Researcher: The target is tubulin-specific chaperone A from Ceratobasidiaceae.

Target sequence: MSQTDIDNVRRQIKIKTGSAKRLWKEHNMYRQEALQLKAKLDKLVADGADEYDIKNAKKILDEGEKMIPDSENRLAKAIIELRELVVYARTVPAFENDPDFLAAETQLEEANV

Starting minibinder sequence: MSRLEKRLEELREDYGDLFDELIEEVKGMSIEDARAVLQKWLGDDPTEQEMKEAILEFVKENQ

Computed backbone of the complex, before any changes:
């Protein structure tokens, strides 16, 4: 494997690691927002809030919850691509202690929740 | 800090030195040439498109 080939694979690893990291953060954000919206709805119900306010909070919660599967699908695709690169790079001695490869392994471990 | 600079800082946090590598490779190029280079590496994923557009905006503002 040439140095140019190694450099190209390293760049691909950097790209897909960053993409997976950003999509993982986005997916976590939508999950947390949905939890906050649910807590807000539950409080309105417990407090005996007006019917309109409860209906509006349910609508906002539904919209927030729709973002979870959409972001999950995008993250899943990014993880597949990153894992394929990592599996390949693991067979290449040049990457054994490479900081970018190690970061990719860490991102796969974090995203596997 | 400008809006562009804030975007670039956020991307640098997530993409590491890749962002600076791509900037160095395309700075000084025309917008057309820079786009061709970035399109080789950055795919259709919305996150990667965001990086591509941020880098192209940087190139445009520094010509």
């Amino acid at each position: 494997m040439s140095q140019t080939d190694i450099d190209n694979v390293r760049r691909q690893i950097k790209i897909k690691t960053g993409s997976a990291k950003r999509l993982w953060k986005e997916h976590n954000m939508y999950r947390q927002e949905a939890l906050q919206l649910k807590a807000k709805l539950d409080k309105l119900v417990a407090d005996g809030a007006d019917e309109y306010d409860i209906k509006n909070a349910k609508k906002i919660l539904d919209e927030g919850e729709k973002m979870i599967p959409d972001s999950e699908n995008r993250l899943a695709k990014a993880i597949i691509e990153l894992r394929e690169l990592v599996v390949y790079a693991r067979t290449v001695p040049a990457f054994e202690n490479d900081p970018d490869f190690l970061a990719a392994e860490t991102q796969l471990e974090e995203a596997n929740v | 800090m400008s809006r562009l600079e804030k975007r670039l800082e956020e991307l640098r946090e997530d993409y590491g030195d890749l962002f600076d590598e791509l900037i160095e490779e395309v700075k000084g190029m025309s917008i057309e040439d820079a786009r061709a280079v970035l399109q080789k590496w950055l795919g259709d994923d919305p996150t990667e498109q965001e990086m591509k557009e941020a880098i192209l905006e940087f190139v445009k503002e520094n010509q």

Modeller: All structures and outcomes here are computed predictions, untested by experiment.

Researcher: What does p.Glu10Ser do in the binder's first helix?

Modeller: It is expected to enhance affinity, and becomes the running best. Glutamate only grazes target Arg22, whereas serine hydrogen-bonds to it, with a backbone bond as well. The shorter side chain may let the arginine settle closer.

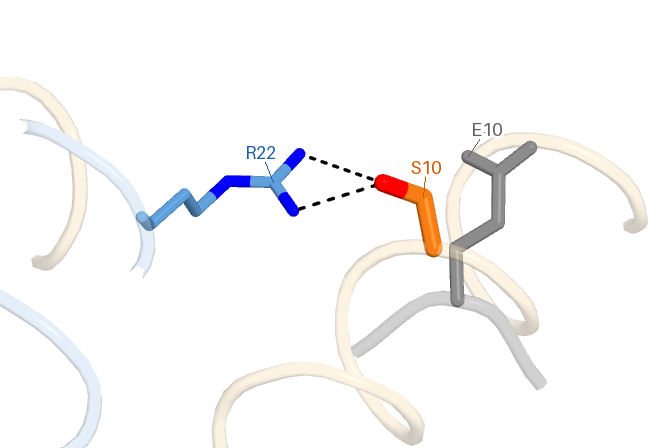
Binder p.Glu10Ser beside target Arg22, with the old side chain gray, the new one orange and target residues blue. Each close-up shows one of several predicted models, with close polar atoms joined by dashes; only those that persist from model to model count as bonds in the text.

Researcher: And p.Asp14Tyr, one turn along?

Modeller: Predicted affinity falls, so aspartate stays. Tyrosine lies against target Gly18, Lys21, Arg22 and Lys25 but gives up the salt bridges to the last two, and binder Ser10 loses its bonds to target Arg22. Charge seems more useful here than bulk.

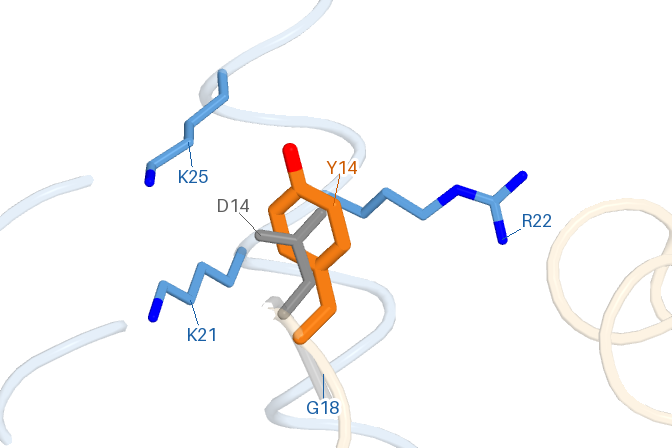
Binder p.Asp14Tyr with target Gly18, Lys21, Arg22 and Lys25.

Researcher: What about p.Leu22Gln in helix 2?

Modeller: Expected affinity is about the same, and leucine is kept. Glutamine turns a marginal contact with target Arg11 into a hydrogen bond, but binder Leu18 and Trp41 lose packing against target Arg11 and Ile15, respectively. These changes may cancel out.

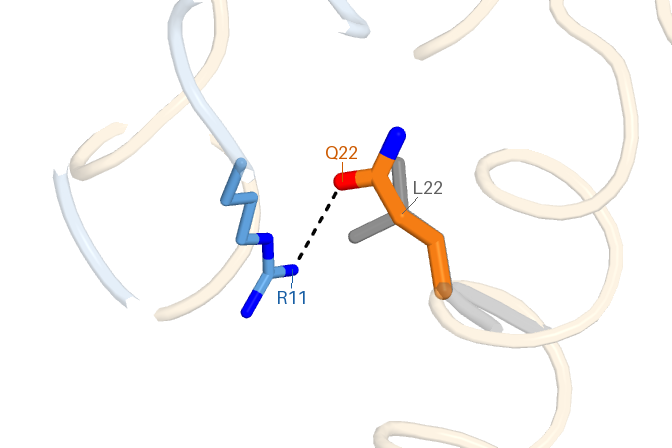
Binder p.Leu22Gln beside target Arg11.

Researcher: How does p.Glu48Asn fare in helix 4?

Modeller: It is expected to reduce affinity and is dropped. Asparagine still hydrogen-bonds to target Ser19, but loses glutamate's salt bridge to target Lys16 and its packing against Ile15 and Ser19. Binder Pro46 and Thr47 also each lose a contact, so the cause need not be the missing charge.

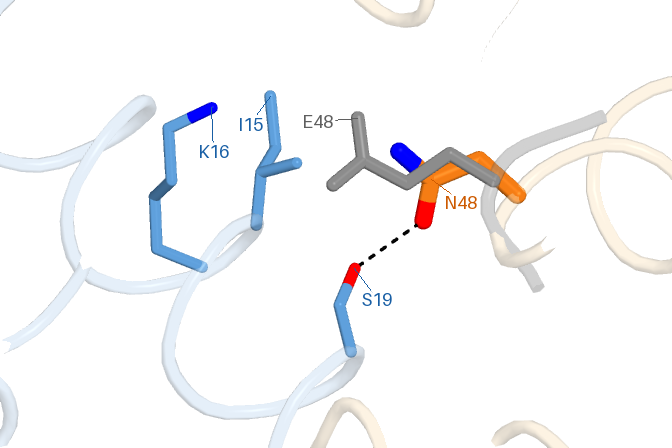
Binder p.Glu48Asn with target Ile15, Lys16 and Ser19.

Researcher: The next step is p.Glu21Lys/p.Glu25Asp, both in helix 2.

Modeller: The pair lowers predicted affinity, so neither is kept. Binder Asp25 preserves the salt bridge to target Arg11, while Lys21 forfeits the one to target Lys14. Placing a positive charge by this basic patch is the likelier cause, though this step cannot separate them.

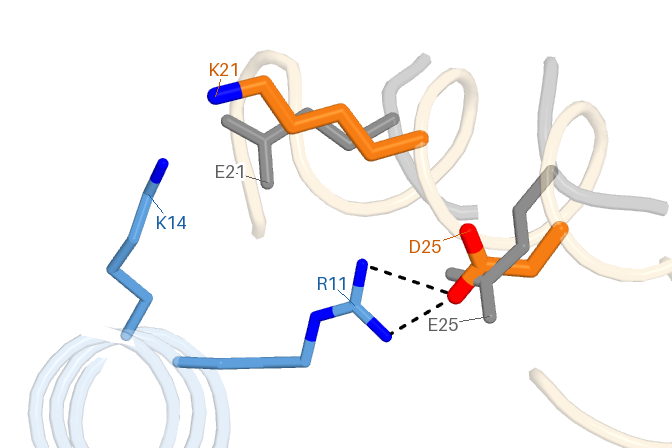
Binder p.Glu21Lys/p.Glu25Asp with target Arg11 and Lys14.

Researcher: Back in helix 1, what follows from p.Tyr15Asn?

Modeller: A large reduction in affinity is expected, and the running best stands. Tyrosine covers target Ile15, Gly18 and Ser19 and hydrogen-bonds to that serine; asparagine scarcely reaches Gly18. Glycine leaves room on a helix surface, which a broad ring probably fills better than a small amide.

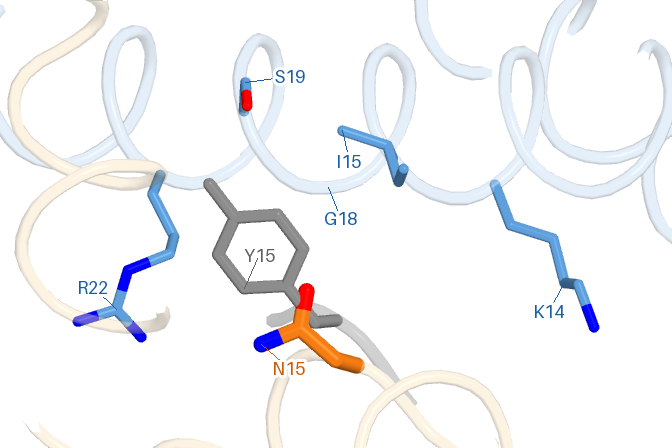
Binder p.Tyr15Asn with target Lys14, Ile15, Gly18, Ser19 and Arg22.

Researcher: And p.Trp41Leu/p.Leu42Tyr, in helix 3 and the following loop?

Modeller: Together they are expected to reduce affinity, and both are discarded. Tryptophan spans target Asn8, Arg11, Gln12 and Ile15, whereas leucine rests only against Arg11 and makes a backbone hydrogen bond to Gln12. Either residue at binder position 42 meets target Ile15, so I suspect the loss of tryptophan's wide surface.

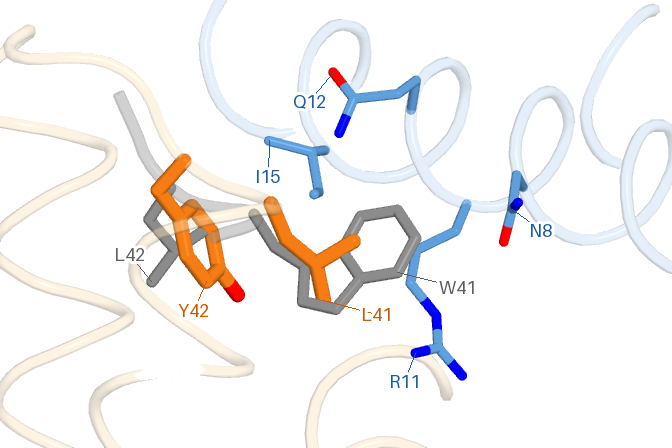
Binder p.Trp41Leu/p.Leu42Tyr with target Asn8, Arg11, Gln12 and Ile15.

Researcher: What happens with p.Tyr15Phe/p.Glu48Ser?

Modeller: Enhanced affinity is predicted, and both join the running best. Phenylalanine still covers target Ile15, Gly18 and Ser19, suggesting that the ring matters more than tyrosine's hydrogen bond. Binder Ser48 has no stable contact but removes a negative charge near target Glu81. Binder Asp44 now approaches that glutamate, yet gains a salt bridge and backbone hydrogen bond to target Lys77. Neither mutation can be credited alone.

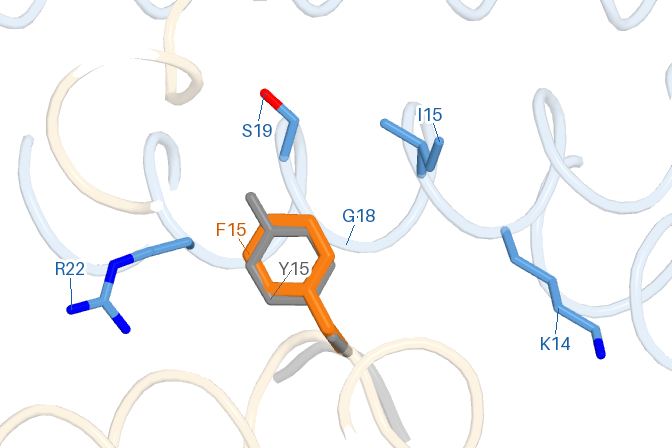
Binder p.Tyr15Phe with target Lys14, Ile15, Gly18, Ser19 and Arg22.

Researcher: How about p.Glu13Asp/p.Glu50Ala, in helices 1 and 4?

Modeller: Modelled affinity declines, so both glutamates stay. Binder position 13 trades its salt bridge with target Lys25 for a backbone hydrogen bond to target Lys21, and the alanine loses both packing and a salt bridge with target Arg22. New bridges to target Arg11 apparently do not compensate.

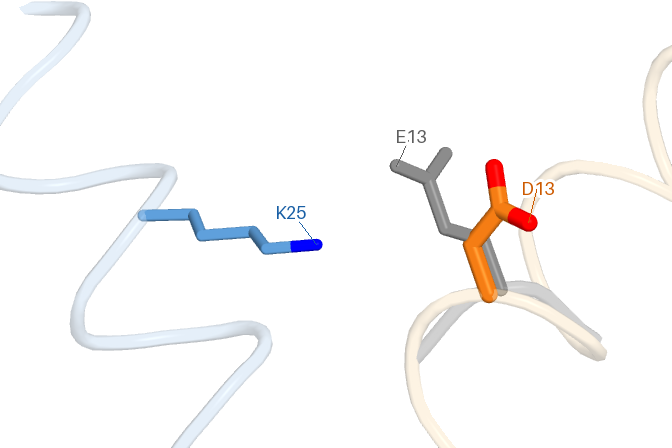
Binder p.Glu13Asp beside target Lys25.

Researcher: What does p.Thr47Ala do in helix 4?

Modeller: It is expected to reduce affinity greatly, leaving the running best unchanged. Threonine sits against target Ser19 and Leu23, which the smaller alanine hardly reaches here. Binder Trp41 also loses a backbone bond to target Gln12, and binder Asp44 releases target Lys77, suggesting wider loosening.

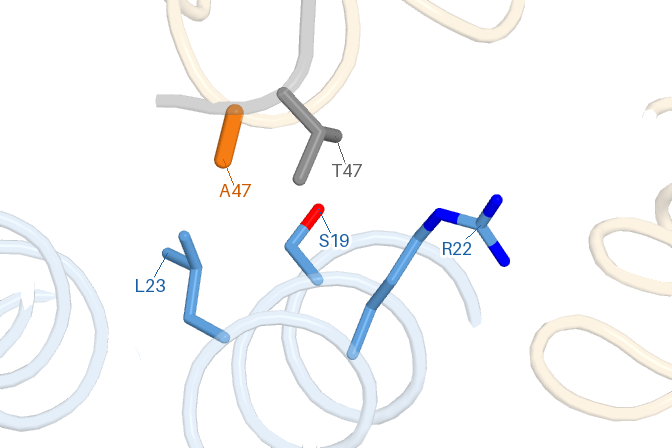
Binder p.Thr47Ala with target Ser19, Arg22 and Leu23.

Researcher: And p.Ser10Ala/p.Leu18Val, in helices 1 and 2?

Modeller: This step reduces expected affinity and is set aside. Alanine loses serine's hydrogen bonds to target Arg22. Valine keeps leucine's contacts with target Lys14 and Ile15 and adds Arg11, while binder Asp44 leaves target Lys77. The missing serine bonds are a plausible cause, though not an isolated one.

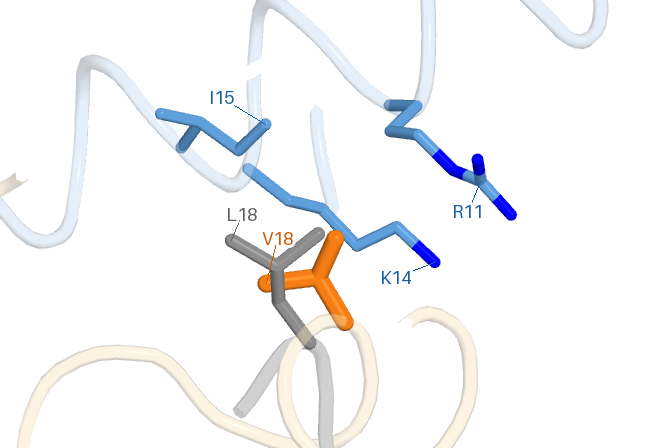
Binder p.Leu18Val with target Arg11, Lys14 and Ile15.

Researcher: What about p.Leu18Lys?

Modeller: Predicted affinity drops sharply, so lysine is rejected. It lies along target Arg11, Lys14 and Ile15, but brings a positive charge close to Arg11 where leucine is neutral. Repulsion probably outweighs the added contact.

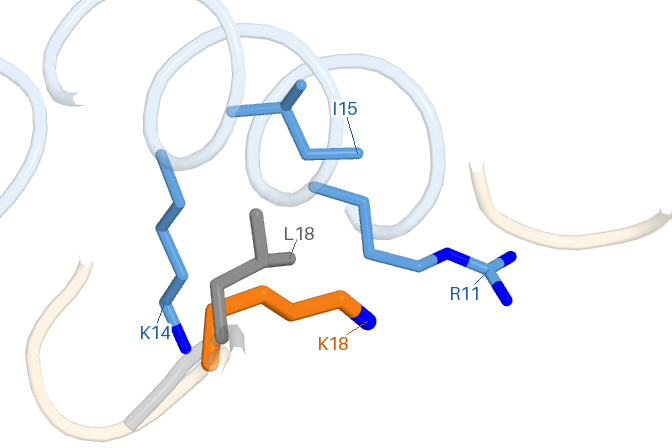
Binder p.Leu18Lys with target Arg11, Lys14 and Ile15.

Researcher: How does p.Asp17Gly/p.Thr47Ala fare, in helices 2 and 4?

Modeller: Much lower affinity is expected, and the pair is not adopted. Glycine removes a salt bridge to target Lys14 and may destabilize the helix, while alanine merely brushes target Ser19. Since p.Thr47Ala alone also fares far worse, glycine's share is unclear.

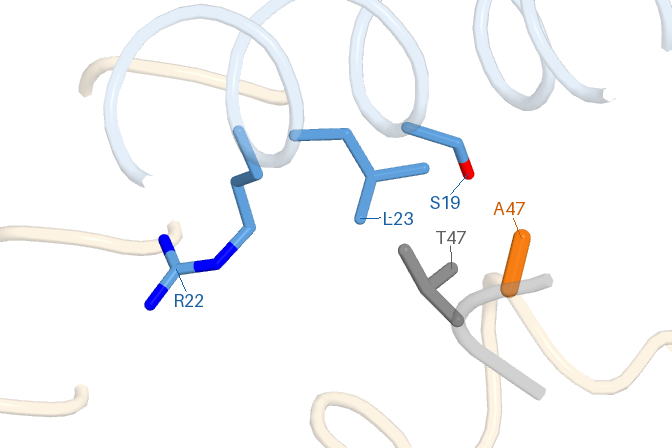
Binder p.Thr47Ala with target Ser19, Arg22 and Leu23.

Researcher: And p.Leu18Val/p.Thr47Ala?

Modeller: This pair is expected to enhance affinity and becomes the running best. Valine again adds target Arg11 to its contacts, and alanine now nestles against target Ser19, Arg22 and Leu23. Binder Glu21 and Glu25 gain salt bridges to target Arg11, although binder Asp44 loses target Lys77. Both mutations appear in losing steps, so the benefit seems to depend on context: perhaps two smaller side chains together let the binder sit closer.

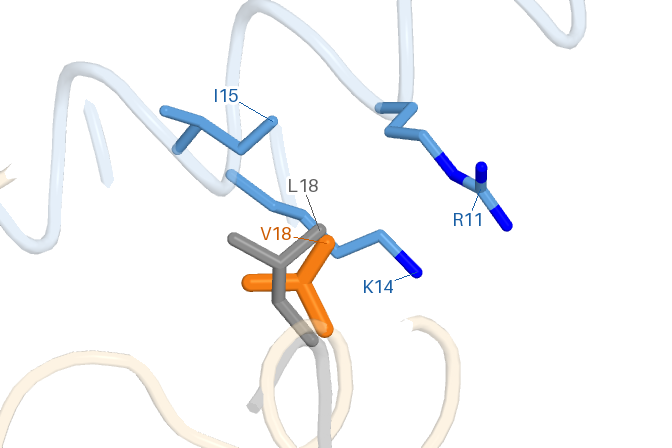
Binder p.Leu18Val with target Arg11, Lys14 and Ile15.

Researcher: What comes of p.Arg7Glu in helix 1?

Modeller: Predicted affinity is essentially unchanged, so arginine remains. Glutamate removes a like charge near target Arg22 but finds no lasting partner, suggesting a peripheral position.

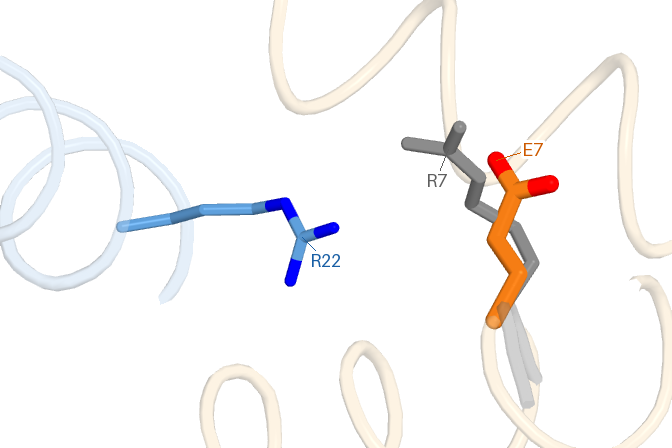
Binder p.Arg7Glu beside target Arg22.

Researcher: In the same helix, what about p.Ser10Glu/p.Phe15Pro?

Modeller: A steep loss of affinity is predicted, and neither is kept. The binder shifts on the target, glutamate loses serine's bonds to target Arg22, and proline abandons the ring's patch on target Ile15, Gly18 and Ser19. Proline also lacks the backbone hydrogen that helices rely on, which may add to the damage.

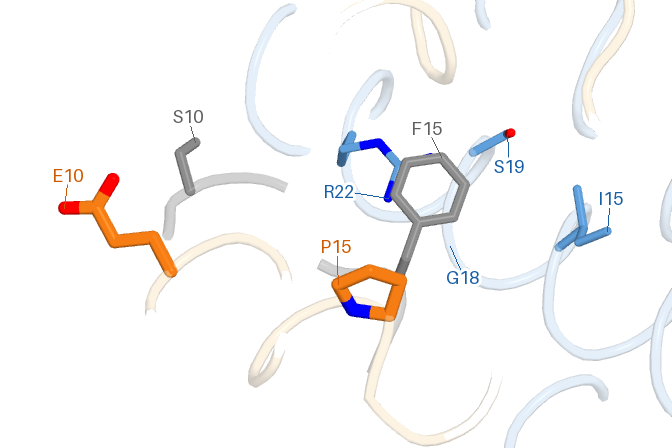
Binder p.Ser10Glu/p.Phe15Pro with target Ile15, Gly18, Ser19 and Arg22.

Researcher: And p.Asp17Glu/p.Ser48Trp?

Modeller: They are expected to reduce affinity greatly and are dropped. In the running best, binder Asp17 pairs with target Lys14, and binder Ser48 now hydrogen-bonds to target Ser19. The mutant cannot be placed reliably, so contacts cannot explain the result; crowding by tryptophan is only a guess.

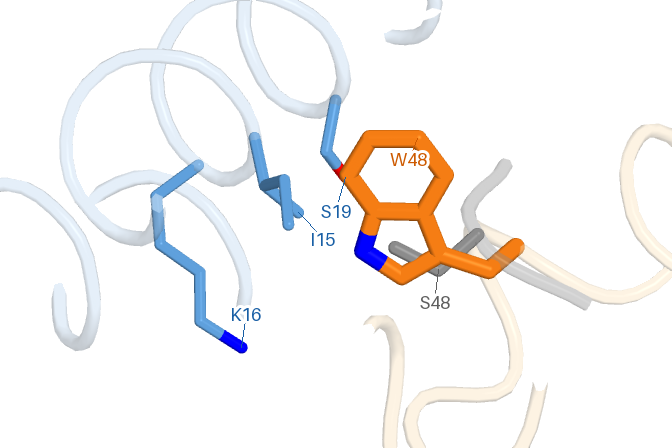
Binder p.Ser48Trp with target Ile15, Lys16 and Ser19.

Researcher: What does p.Glu25Asp do alone?

Modeller: Expected affinity holds about level, and glutamate stays. Either acid forms the salt bridge to target Arg11. That points to p.Glu21Lys as the trouble in the earlier pair, although the surrounding sequence now differs.

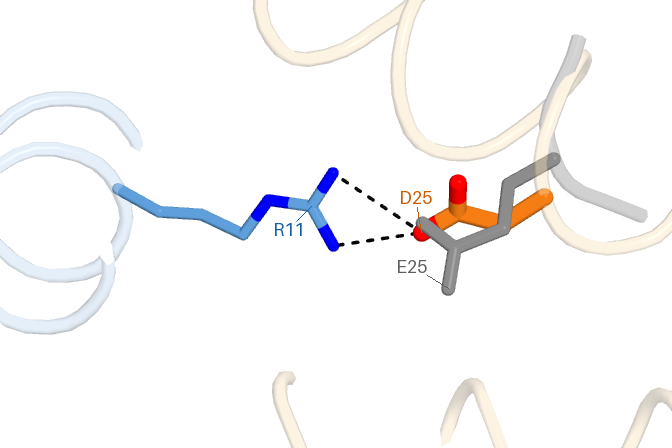
Binder p.Glu25Asp beside target Arg11.

Researcher: Which design is best overall?

Modeller: The one carrying p.Glu10Ser/p.Tyr15Phe/p.Leu18Val/p.Thr47Ala/p.Glu48Ser. Its interface is confidently modelled, and its predicted affinity is far above that of the starting design.

Final sequence: MSRLEKRLESLREDFGDVFDELIEEVKGMSIEDARAVLQKWLGDDPASQEMKEAILEFVKENQ

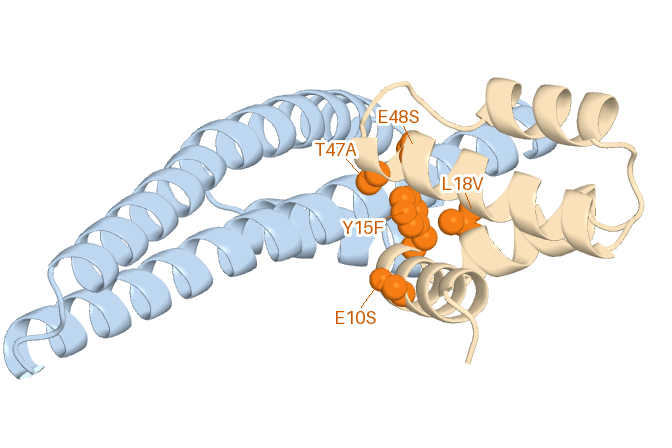
The whole final complex, with the target pale blue, the binder pale orange and side chains that differ from the start as orange spheres.

Researcher: What does this target want from a binder?

Modeller: The predictions favor a nonpolar centre bordered by acids. The centre has an aromatic ring at binder position 15 over target Ile15, Gly18 and Ser19, with binder Trp41 and Leu42 alongside. Binder Val18 and Ala47 are favored as a pair. Serine suits binder position 10, bonding to target Arg22, and, in company with Phe15, position 48.

Around these, binder acids at 13, 14, 17, 21, 25 and 50 meet target Arg11, Lys14, Arg22 and Lys25. The predictions argue against lysine at binder position 18 and probably 21, losing the ring at 15 and probably 41, replacing Asp14 with a bulky neutral residue, and shrinking Thr47 on its own.